Interviewer: The target is a DUF2314 domain-containing protein from Candidatus Magasanikbacteria, and the binder is a 76-residue minibinder. The site looks awkward: acidic and basic side chains crowd together on neighbouring strands, with a few greasy residues among them. A charge that suits one spot can be repelled a short distance away. Here are the two starting chains.

Target: MSIPSFQNDHFELNDGEAIHQESPTTFYMPPIEARKNLKAGDLVKLIFRMKEKSSDEISVERMWVIVDRKEGEEYVGKLDNDPVGDVYLKAGDEVRFEPRHVIQIDKK

Starting binder: QKKIVVKLASEKFTLDFINKIKELLAKGELEELREFLAIHGDYVLVKKSKNIFYIYDQNDPKAKKPLAIFTVEDVQ

The predicted pose of the binder on its target:
């Protein structure tokens, strides 16, 4: 399993660090140390870019992912909400991501 | 030649934000519009028909209260 990309998958993730670099005063990113030290059960927000089932359009949505584990520099988690768009992803699907993809952390 | 009519817009949207949405709708750049919305907040674009677009709060997309409604009209 690898970081999702349209080369191999029906969805991919926006690079939040790249967006922050382009728009540092308008696009929030959690501190890098927080993003690198997620634990199982943590809830994080990622930006998903998703191919639609019935059109050539790409849906883009902010969605929550529950972290299952860390594998090296990557995390594996499960999508915690259903997309609004007509797409293949659904709640419970596995998502592999890196700290750069994390745009929000919802810690208790 | 497309005219974008704003049927509804939340007061939290600035004129510049609304104008950017209108620009992208007029160009038919729906992917860019969806990304623009996701970059600037918890917003999701829902295409109600070929020419009618709603923007909802991503945290409550089943709500009956959209944040904005835009219509696209052809103009001579």

How does that binder meet the site?

Designer: Mostly with its second helix, the loop after it and the strand that follows. On the helix, the binder's E31 and E35 both form salt bridges with the target's R49, while R34 pairs with the target's E52 and E57. I39 sits on the target's I19 and F27. In the loop, D42 faces the target's K45 and R62. On the strand, V44 packs against E61 and V84, and K47 pairs with E57. Further along, Q58 hydrogen-bonds to E61.

Interviewer: How firm is all this?

Designer: It is all computed. The structures are models, and the verdicts on binding are predictions of interface quality with no experiment behind them. Each mutant is compared with the parent, the best design so far, and replaces it only if it is predicted to be better.

Interviewer: Start in the loop. What is the predicted binding outcome of D42E?

Designer: D42 forms salt bridges with the target's K45 and R62, and glutamate keeps the charge on a longer side chain. The prediction is no meaningful shift, so the parent stays. E42 still pairs with R62 and now packs on it, but the K45 bridge is gone, and so is the backbone hydrogen bond from neighbouring G41 to R62. Probably the kept charge offsets what is lost.

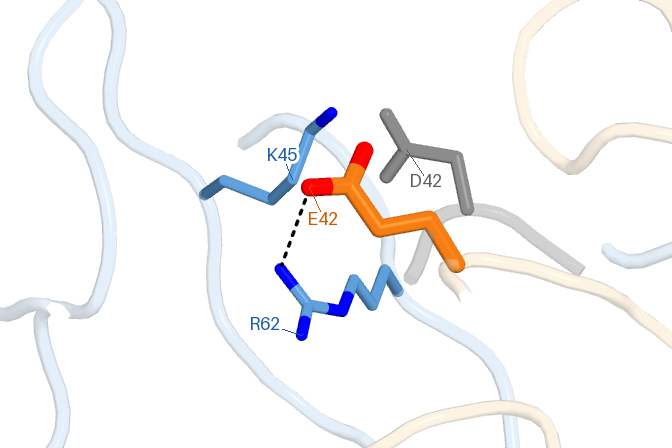
D42E in the binder's loop, with the old side chain in gray, the new one in orange and the target's K45 and R62 in blue. Throughout, dashed lines are the polar contacts of just the one model drawn; the text counts only contacts that most of the models share.

Interviewer: Now the helix. If I39W goes into the parent, what happens to binding?

Designer: I39 is near the end of the second helix, packed on the target's I19 and F27, and its backbone hydrogen-bonds to R62. Tryptophan is much larger, but still largely hydrophobic. Binding is predicted to stay put, and the mutant is not carried forward. W39 keeps I19 and the backbone bond but loses F27, while the binder's E35 picks up packing on V60. My inference is that one greasy side chain roughly substitutes for another here.

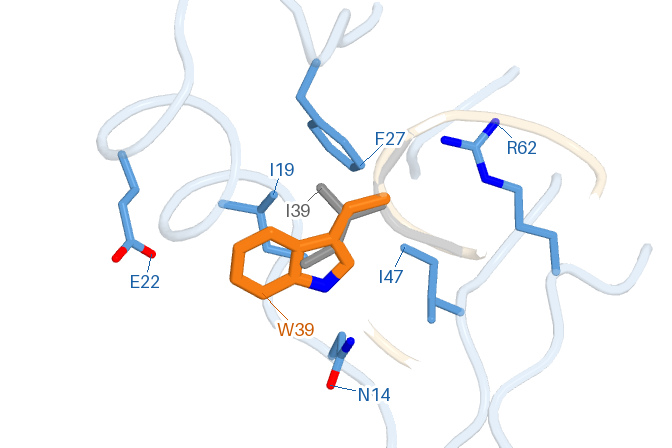
I39W on the second helix, shown with the target's N14, I19, E22, F27, I47 and R62.

Interviewer: Does E35I improve complementarity with the target?

Designer: E35 sits mid-interface on the same helix, with a hydrogen bond to the target's N14 and a salt bridge to R49. Isoleucine can do neither through its side chain. No, binding is predicted to worsen, and the parent stands. The model finds no reliable placement for this mutant, so there are no new contacts to read. The likely reason is that a charged arginine and a polar asparagine lose their partner.

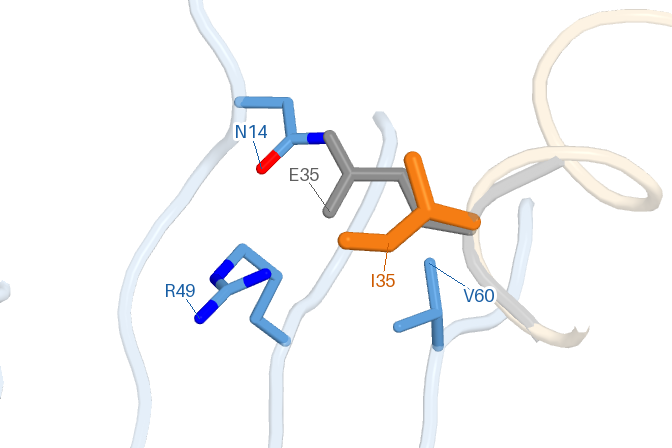
E35I on the second helix, facing the target's N14, R49 and V60.

Interviewer: What is the impact of V46F on binding strength?

Designer: V46 is on the binder's second strand and only grazes the target's V84. Phenylalanine stays hydrophobic but is considerably bulkier. Predicted binding strength decreases, by a large margin, so the replacement is dropped. The modelled complex is again too uncertain to give trustworthy contacts. The extra bulk may not fit, though the contacts can't confirm that.

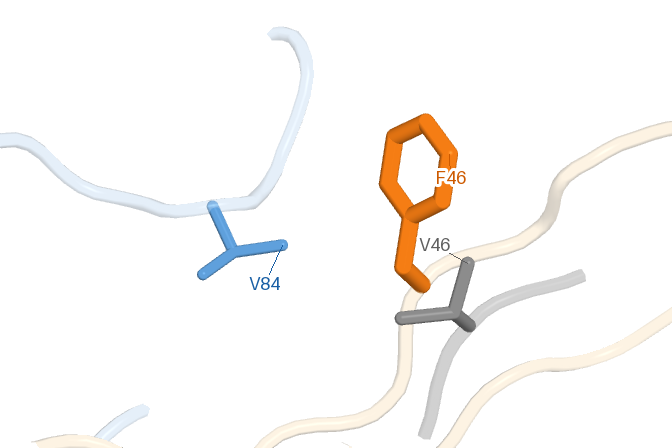
V46F on the second strand, near the target's V84.

Interviewer: Back to the loop. What is the predicted outcome of D42Y?

Designer: The parent still has D42 bridging both K45 and R62 on the target. Tyrosine swaps a small acid for a large, uncharged aromatic. The prediction is a reduction, and a large one, so D42 stays. No dependable pose emerges. A plausible reason is the missing negative charge between two basic residues, though the added size could matter too.

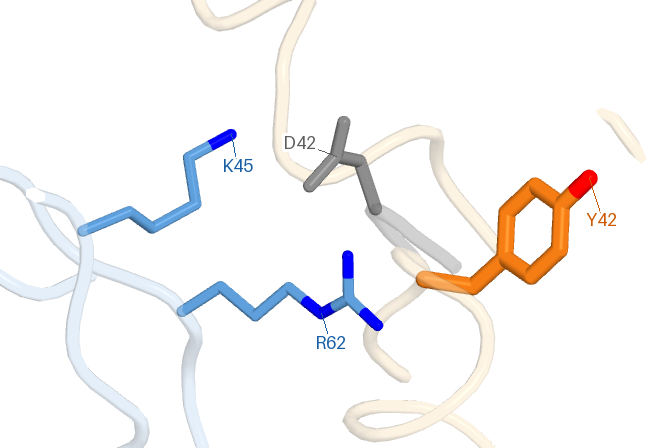
D42Y laid onto the earlier design's pose, beside the target's K45 and R62.

Interviewer: Suppose the change is away from the contacts. With Y56R, what happens to binding?

Designer: Y56 is on the binder's third strand and has no steady contact with the target. Even so, binding is predicted to increase, and by a lot, so Y56R becomes part of the new parent. R56 doesn't make a steady contact either. Elsewhere, the binder's Q58 gains packing on R62, while R34 loses its hydrogen bond to S59. Those small shifts don't explain so large a gain, and I would leave the cause open.

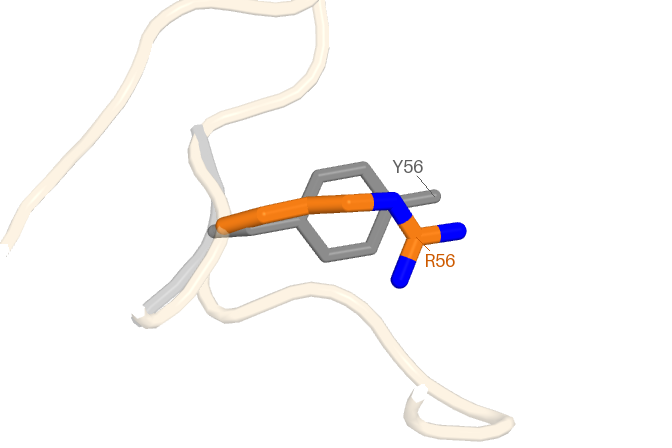
Y56R on the third strand, where no target residue is close enough to be drawn.

Interviewer: On that new parent, does Q58D improve complementarity?

Designer: Q58 is in the loop just past that strand, hydrogen-bonded to the target's E61 and packed on R62. Aspartate is shorter and negatively charged. No, binding is predicted to worsen sharply, and Q58 is kept. The model no longer gives a pose worth reading. The likely trouble is a negative charge placed where its neighbour, E61, is also negative.

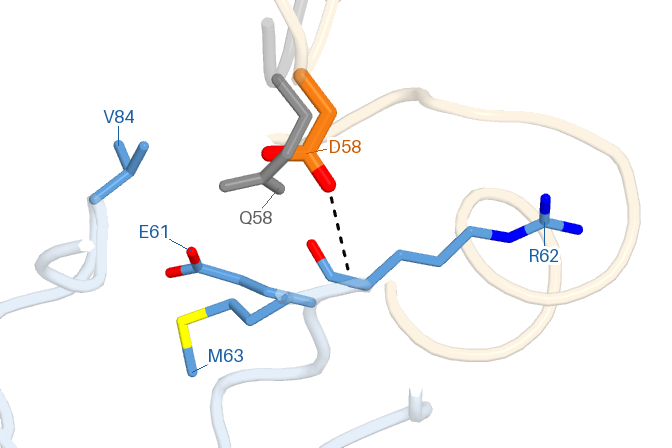
Q58D in the loop after the third strand, near the target's E61, R62, M63 and V84.

Interviewer: And Q58R, with the opposite charge? What is its effect on binding strength?

Designer: It starts from the same contacts, Q58 with E61 and R62. Predicted binding strength increases, a plain gain, and Q58R is carried forward. R58 forms a salt bridge with the target's E61, packs on E61, M63, N81 and V84, and hydrogen-bonds to the backbone of D82. The binder's D42 loses its bridge to R62 in the process. A long, positive side chain probably suits this spot because it can pair with the acid and still reach the surface around it.

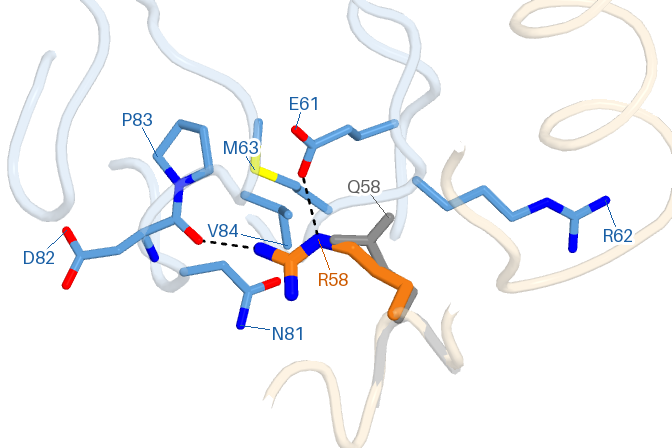
Q58R in the loop, among the target's E61, R62, M63, N81, D82, P83 and V84.

Interviewer: What is the predicted outcome of E31L?

Designer: E31, on the second helix, has a salt bridge to the target's R49 and packs on I58. Leucine gives up the charge. The prediction is an improvement, again a plain one, and L31 joins the parent. L31 keeps the packing on I58. Nearby, the binder's E35 still bridges R49 and now also packs on R49 and V60. It seems likely that R49 needs only one acid, leaving this position free to offer a greasy surface to I58.

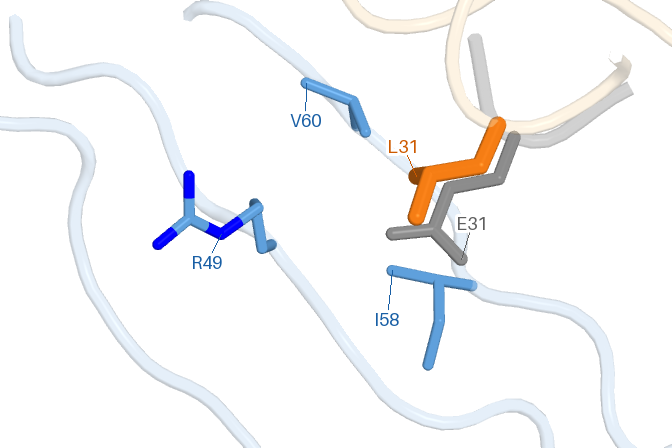
E31L on the second helix, near the target's R49, I58 and V60.

Interviewer: One turn along, R34D reverses a charge. What happens to binding?

Designer: In the current parent, R34 has a salt bridge with the target's E57, a hydrogen bond to the backbone of I58 and packing on V60. Binding is predicted to decrease severely, so R34 remains. The mutant has no confident placement, and so no contacts to compare. The inference is simple: aspartate puts a negative charge beside the target's acids, where a positive one was pairing.

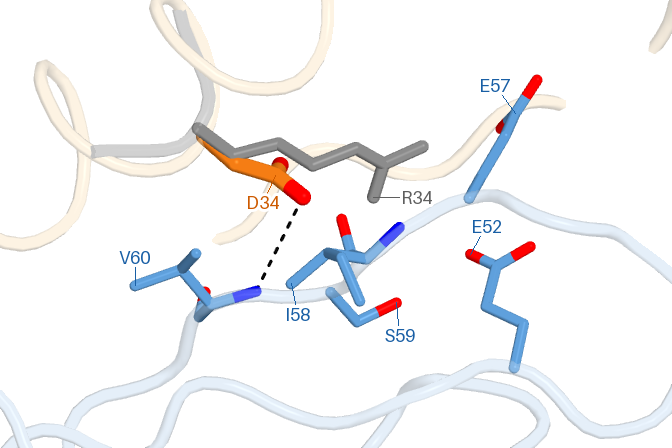
R34D on the second helix, facing the target's E52, E57, I58, S59 and V60.

Interviewer: Does R58N improve the fit to the target?

Designer: R58 now has the salt bridge to E61, the broad packing and the bond to the backbone of D82. Asparagine is polar, but short and neutral. No, binding is predicted to worsen greatly, and R58 is retained. N58 keeps just one contact, a hydrogen bond to the backbone of R62. Elsewhere R34 gains a bridge to E52 and D42 packs on R62, but E35 no longer packs on R49. The loss of both charge and reach is the probable reason.

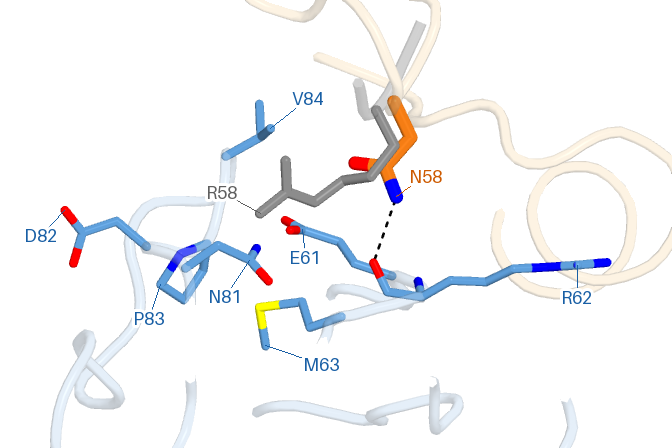
R58N in the loop, beside the target's E61, R62, M63, N81, D82, P83 and V84.

Interviewer: Next, E35H. How does it affect binding strength?

Designer: E35 holds the target's R49 by a salt bridge and by packing, hydrogen-bonds to N14 and packs on V60. Predicted binding strength decreases, and the replacement isn't kept. H35 still packs on R49 and V60, but the salt bridge and the N14 bond are both gone. Packing alone probably doesn't make up for losing the acid next to an arginine.

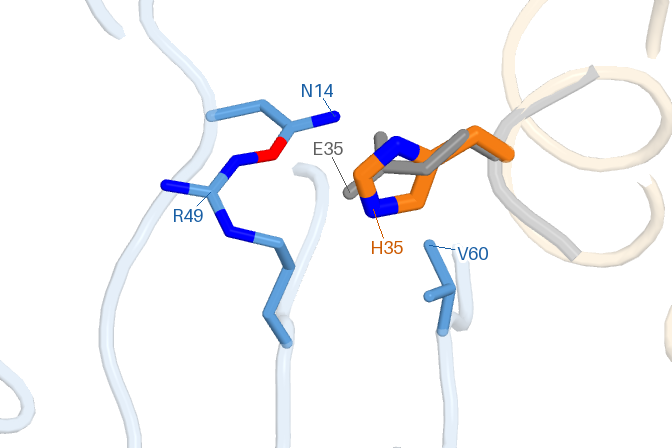
E35H on the second helix, with the target's N14, R49 and V60.

Interviewer: The parent has changed since D42E was first tried. What is the outcome of D42E now?

Designer: D42 now bridges only K45. This time the prediction is a reduction, so D42 stays. Locally that is puzzling, because E42 keeps the K45 bridge and adds packing on R62. R34 also gains a bridge to E52, and R58 packs on R62. The one recorded loss is E35's hydrogen bond to N14. The contacts don't clearly account for the result, but this parent seems less tolerant of the longer acid.

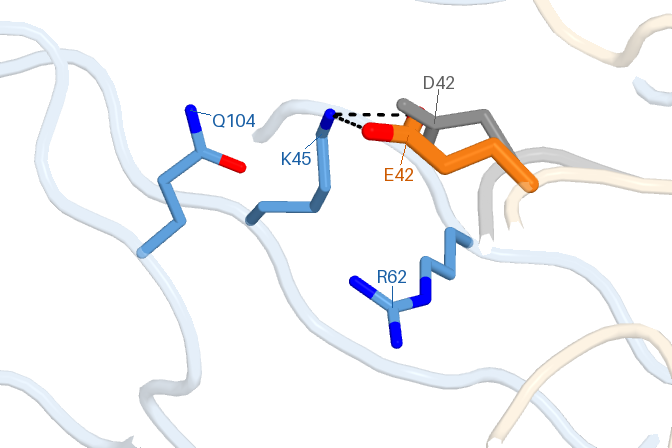
D42E in the later parent, near the target's K45, R62 and Q104.

Interviewer: Next door, with G41T, what happens to binding?

Designer: G41 has no side chain, and its backbone hydrogen-bonds to the target's R62. Binding is predicted to decrease, and glycine is kept. T41 holds on to that backbone bond, and there are gains: R34 to E52, D42 to R62, and A38 packing on E61. Against them, E35 loses its N14 bond and its packing on R49, and R58 loses its packing on E61. Perhaps the added side chain disturbs a tight loop, but that is only a guess.

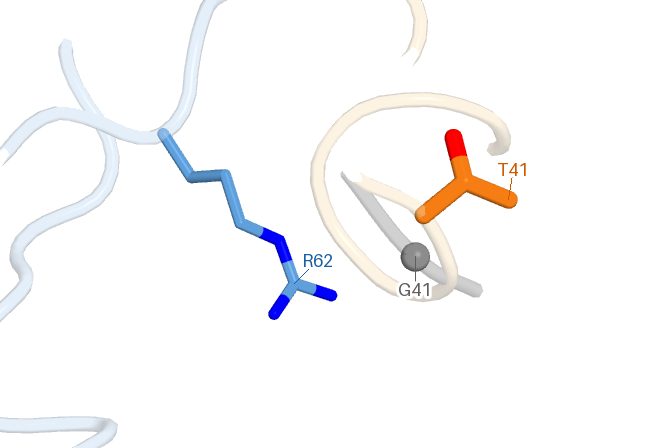
G41T in the loop after the second helix, near the target's R62.

Interviewer: Does E35T improve complementarity?

Designer: E35 has the same role as before: a bridge and packing on R49, a bond to N14, packing on V60. Threonine is smaller and uncharged, but still polar. No, binding is predicted to be unchanged, and the parent stands. T35 makes one hydrogen bond to R49 and loses the rest. Perhaps a small polar residue that still engages R49 is enough, although the contact list alone would suggest a loss.

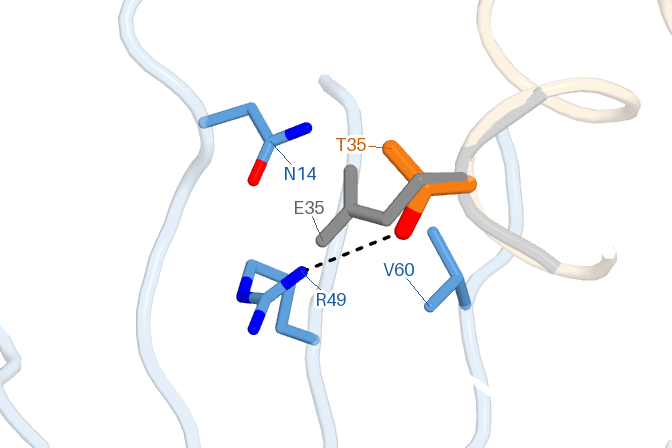
E35T on the second helix, with the target's N14, R49 and V60.

Interviewer: What does D42P do to binding strength?

Designer: It removes the acid that bridges the target's K45 and puts in a rigid, uncharged residue. Predicted binding strength decreases, by a wide margin, so D42 stays. P42 hardly meets R62. R34 gains a bridge to E52, but R58 loses its packing on N81 and V84. As with tyrosine, the absent negative charge is a likely factor, and proline's rigidity may add to it.

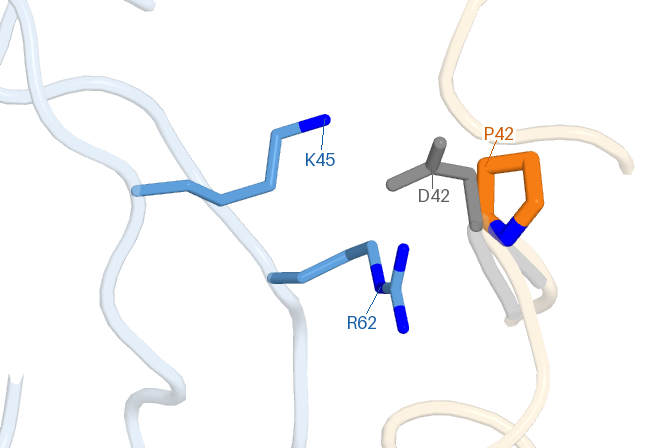
D42P in the loop, near the target's K45 and R62.

Interviewer: What is the predicted outcome of E35R?

Designer: This reverses the charge on the residue that bridges R49, bonds to N14 and packs on V60. The prediction is a reduction, and a large one, so the replacement is rejected. R35 has none of those contacts and sits close to the target's R49. Two positive charges side by side should repel, which is probably the main cost.

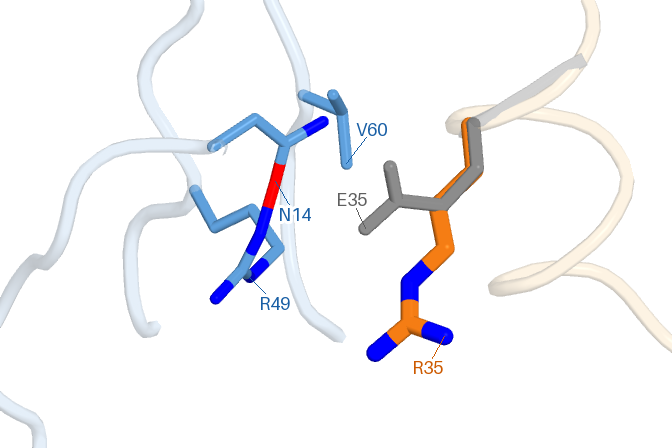
E35R on the second helix, facing the target's N14, R49 and V60.

Interviewer: And if L31R goes in, what happens to binding?

Designer: L31 packs on the target's I58. Binding is predicted to decrease, so leucine stays. R31 still packs on I58, but it brings a positive charge near R49. That repulsion likely outweighs the packing it keeps.

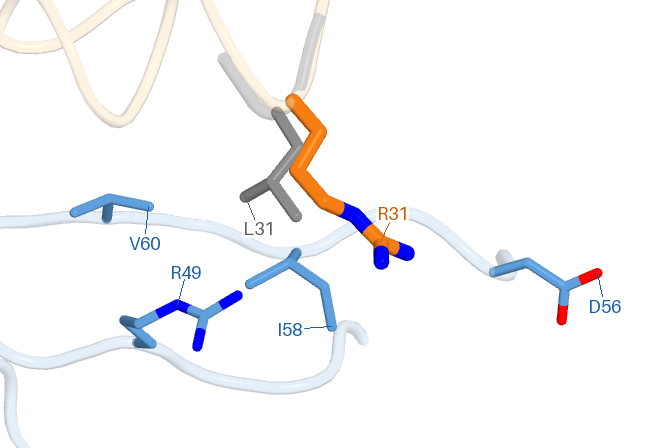
L31R on the second helix, near the target's R49, D56, I58 and V60.

Interviewer: So which design comes out on top?

Designer: The parent that carries Y56R, Q58R and E31L. It is predicted to be far better than the start, with a confident modelled interface.

Final binder: QKKIVVKLASEKFTLDFINKIKELLAKGELLELREFLAIHGDYVLVKKSKNIFYIRDRNDPKAKKPLAIFTVEDVQ

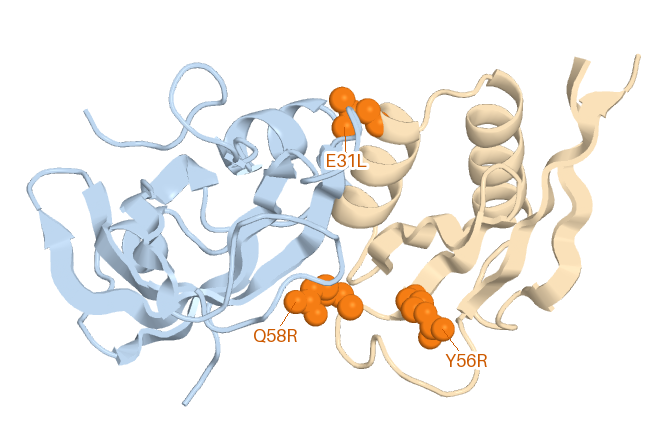
The whole final complex, with the target in pale blue, the binder in pale orange and the side chains that differ from the start as orange spheres.

Interviewer: What does this target want from a binder, then?

Designer: The predictions favor matching its charges one spot at a time. Beside the target's E61, position 58 wants a long, positive side chain: arginine beats glutamine, while aspartate and asparagine fall far behind. Position 34 also favors arginine, close to E57, though only aspartate is tried against it.

Facing R49, position 35 suits glutamate. Threonine is predicted to do about as well, isoleucine and histidine do worse, and arginine is worst. Position 42, by K45 and R62, wants an acid, with aspartate the safer choice, since glutamate is neutral in one parent and worse in another.

Position 31 favors leucine over I58, and position 39 accepts either isoleucine or tryptophan. Glycine at 41 and valine at 46 look best left alone, though each has only one alternative tested. Y56R helps greatly in the predictions for reasons the contacts don't show, so it is a result to note and not a rule to copy.

What to avoid is clearer: a positive charge near R49, a negative one near E61 or E57, and the loss of the acid at 42.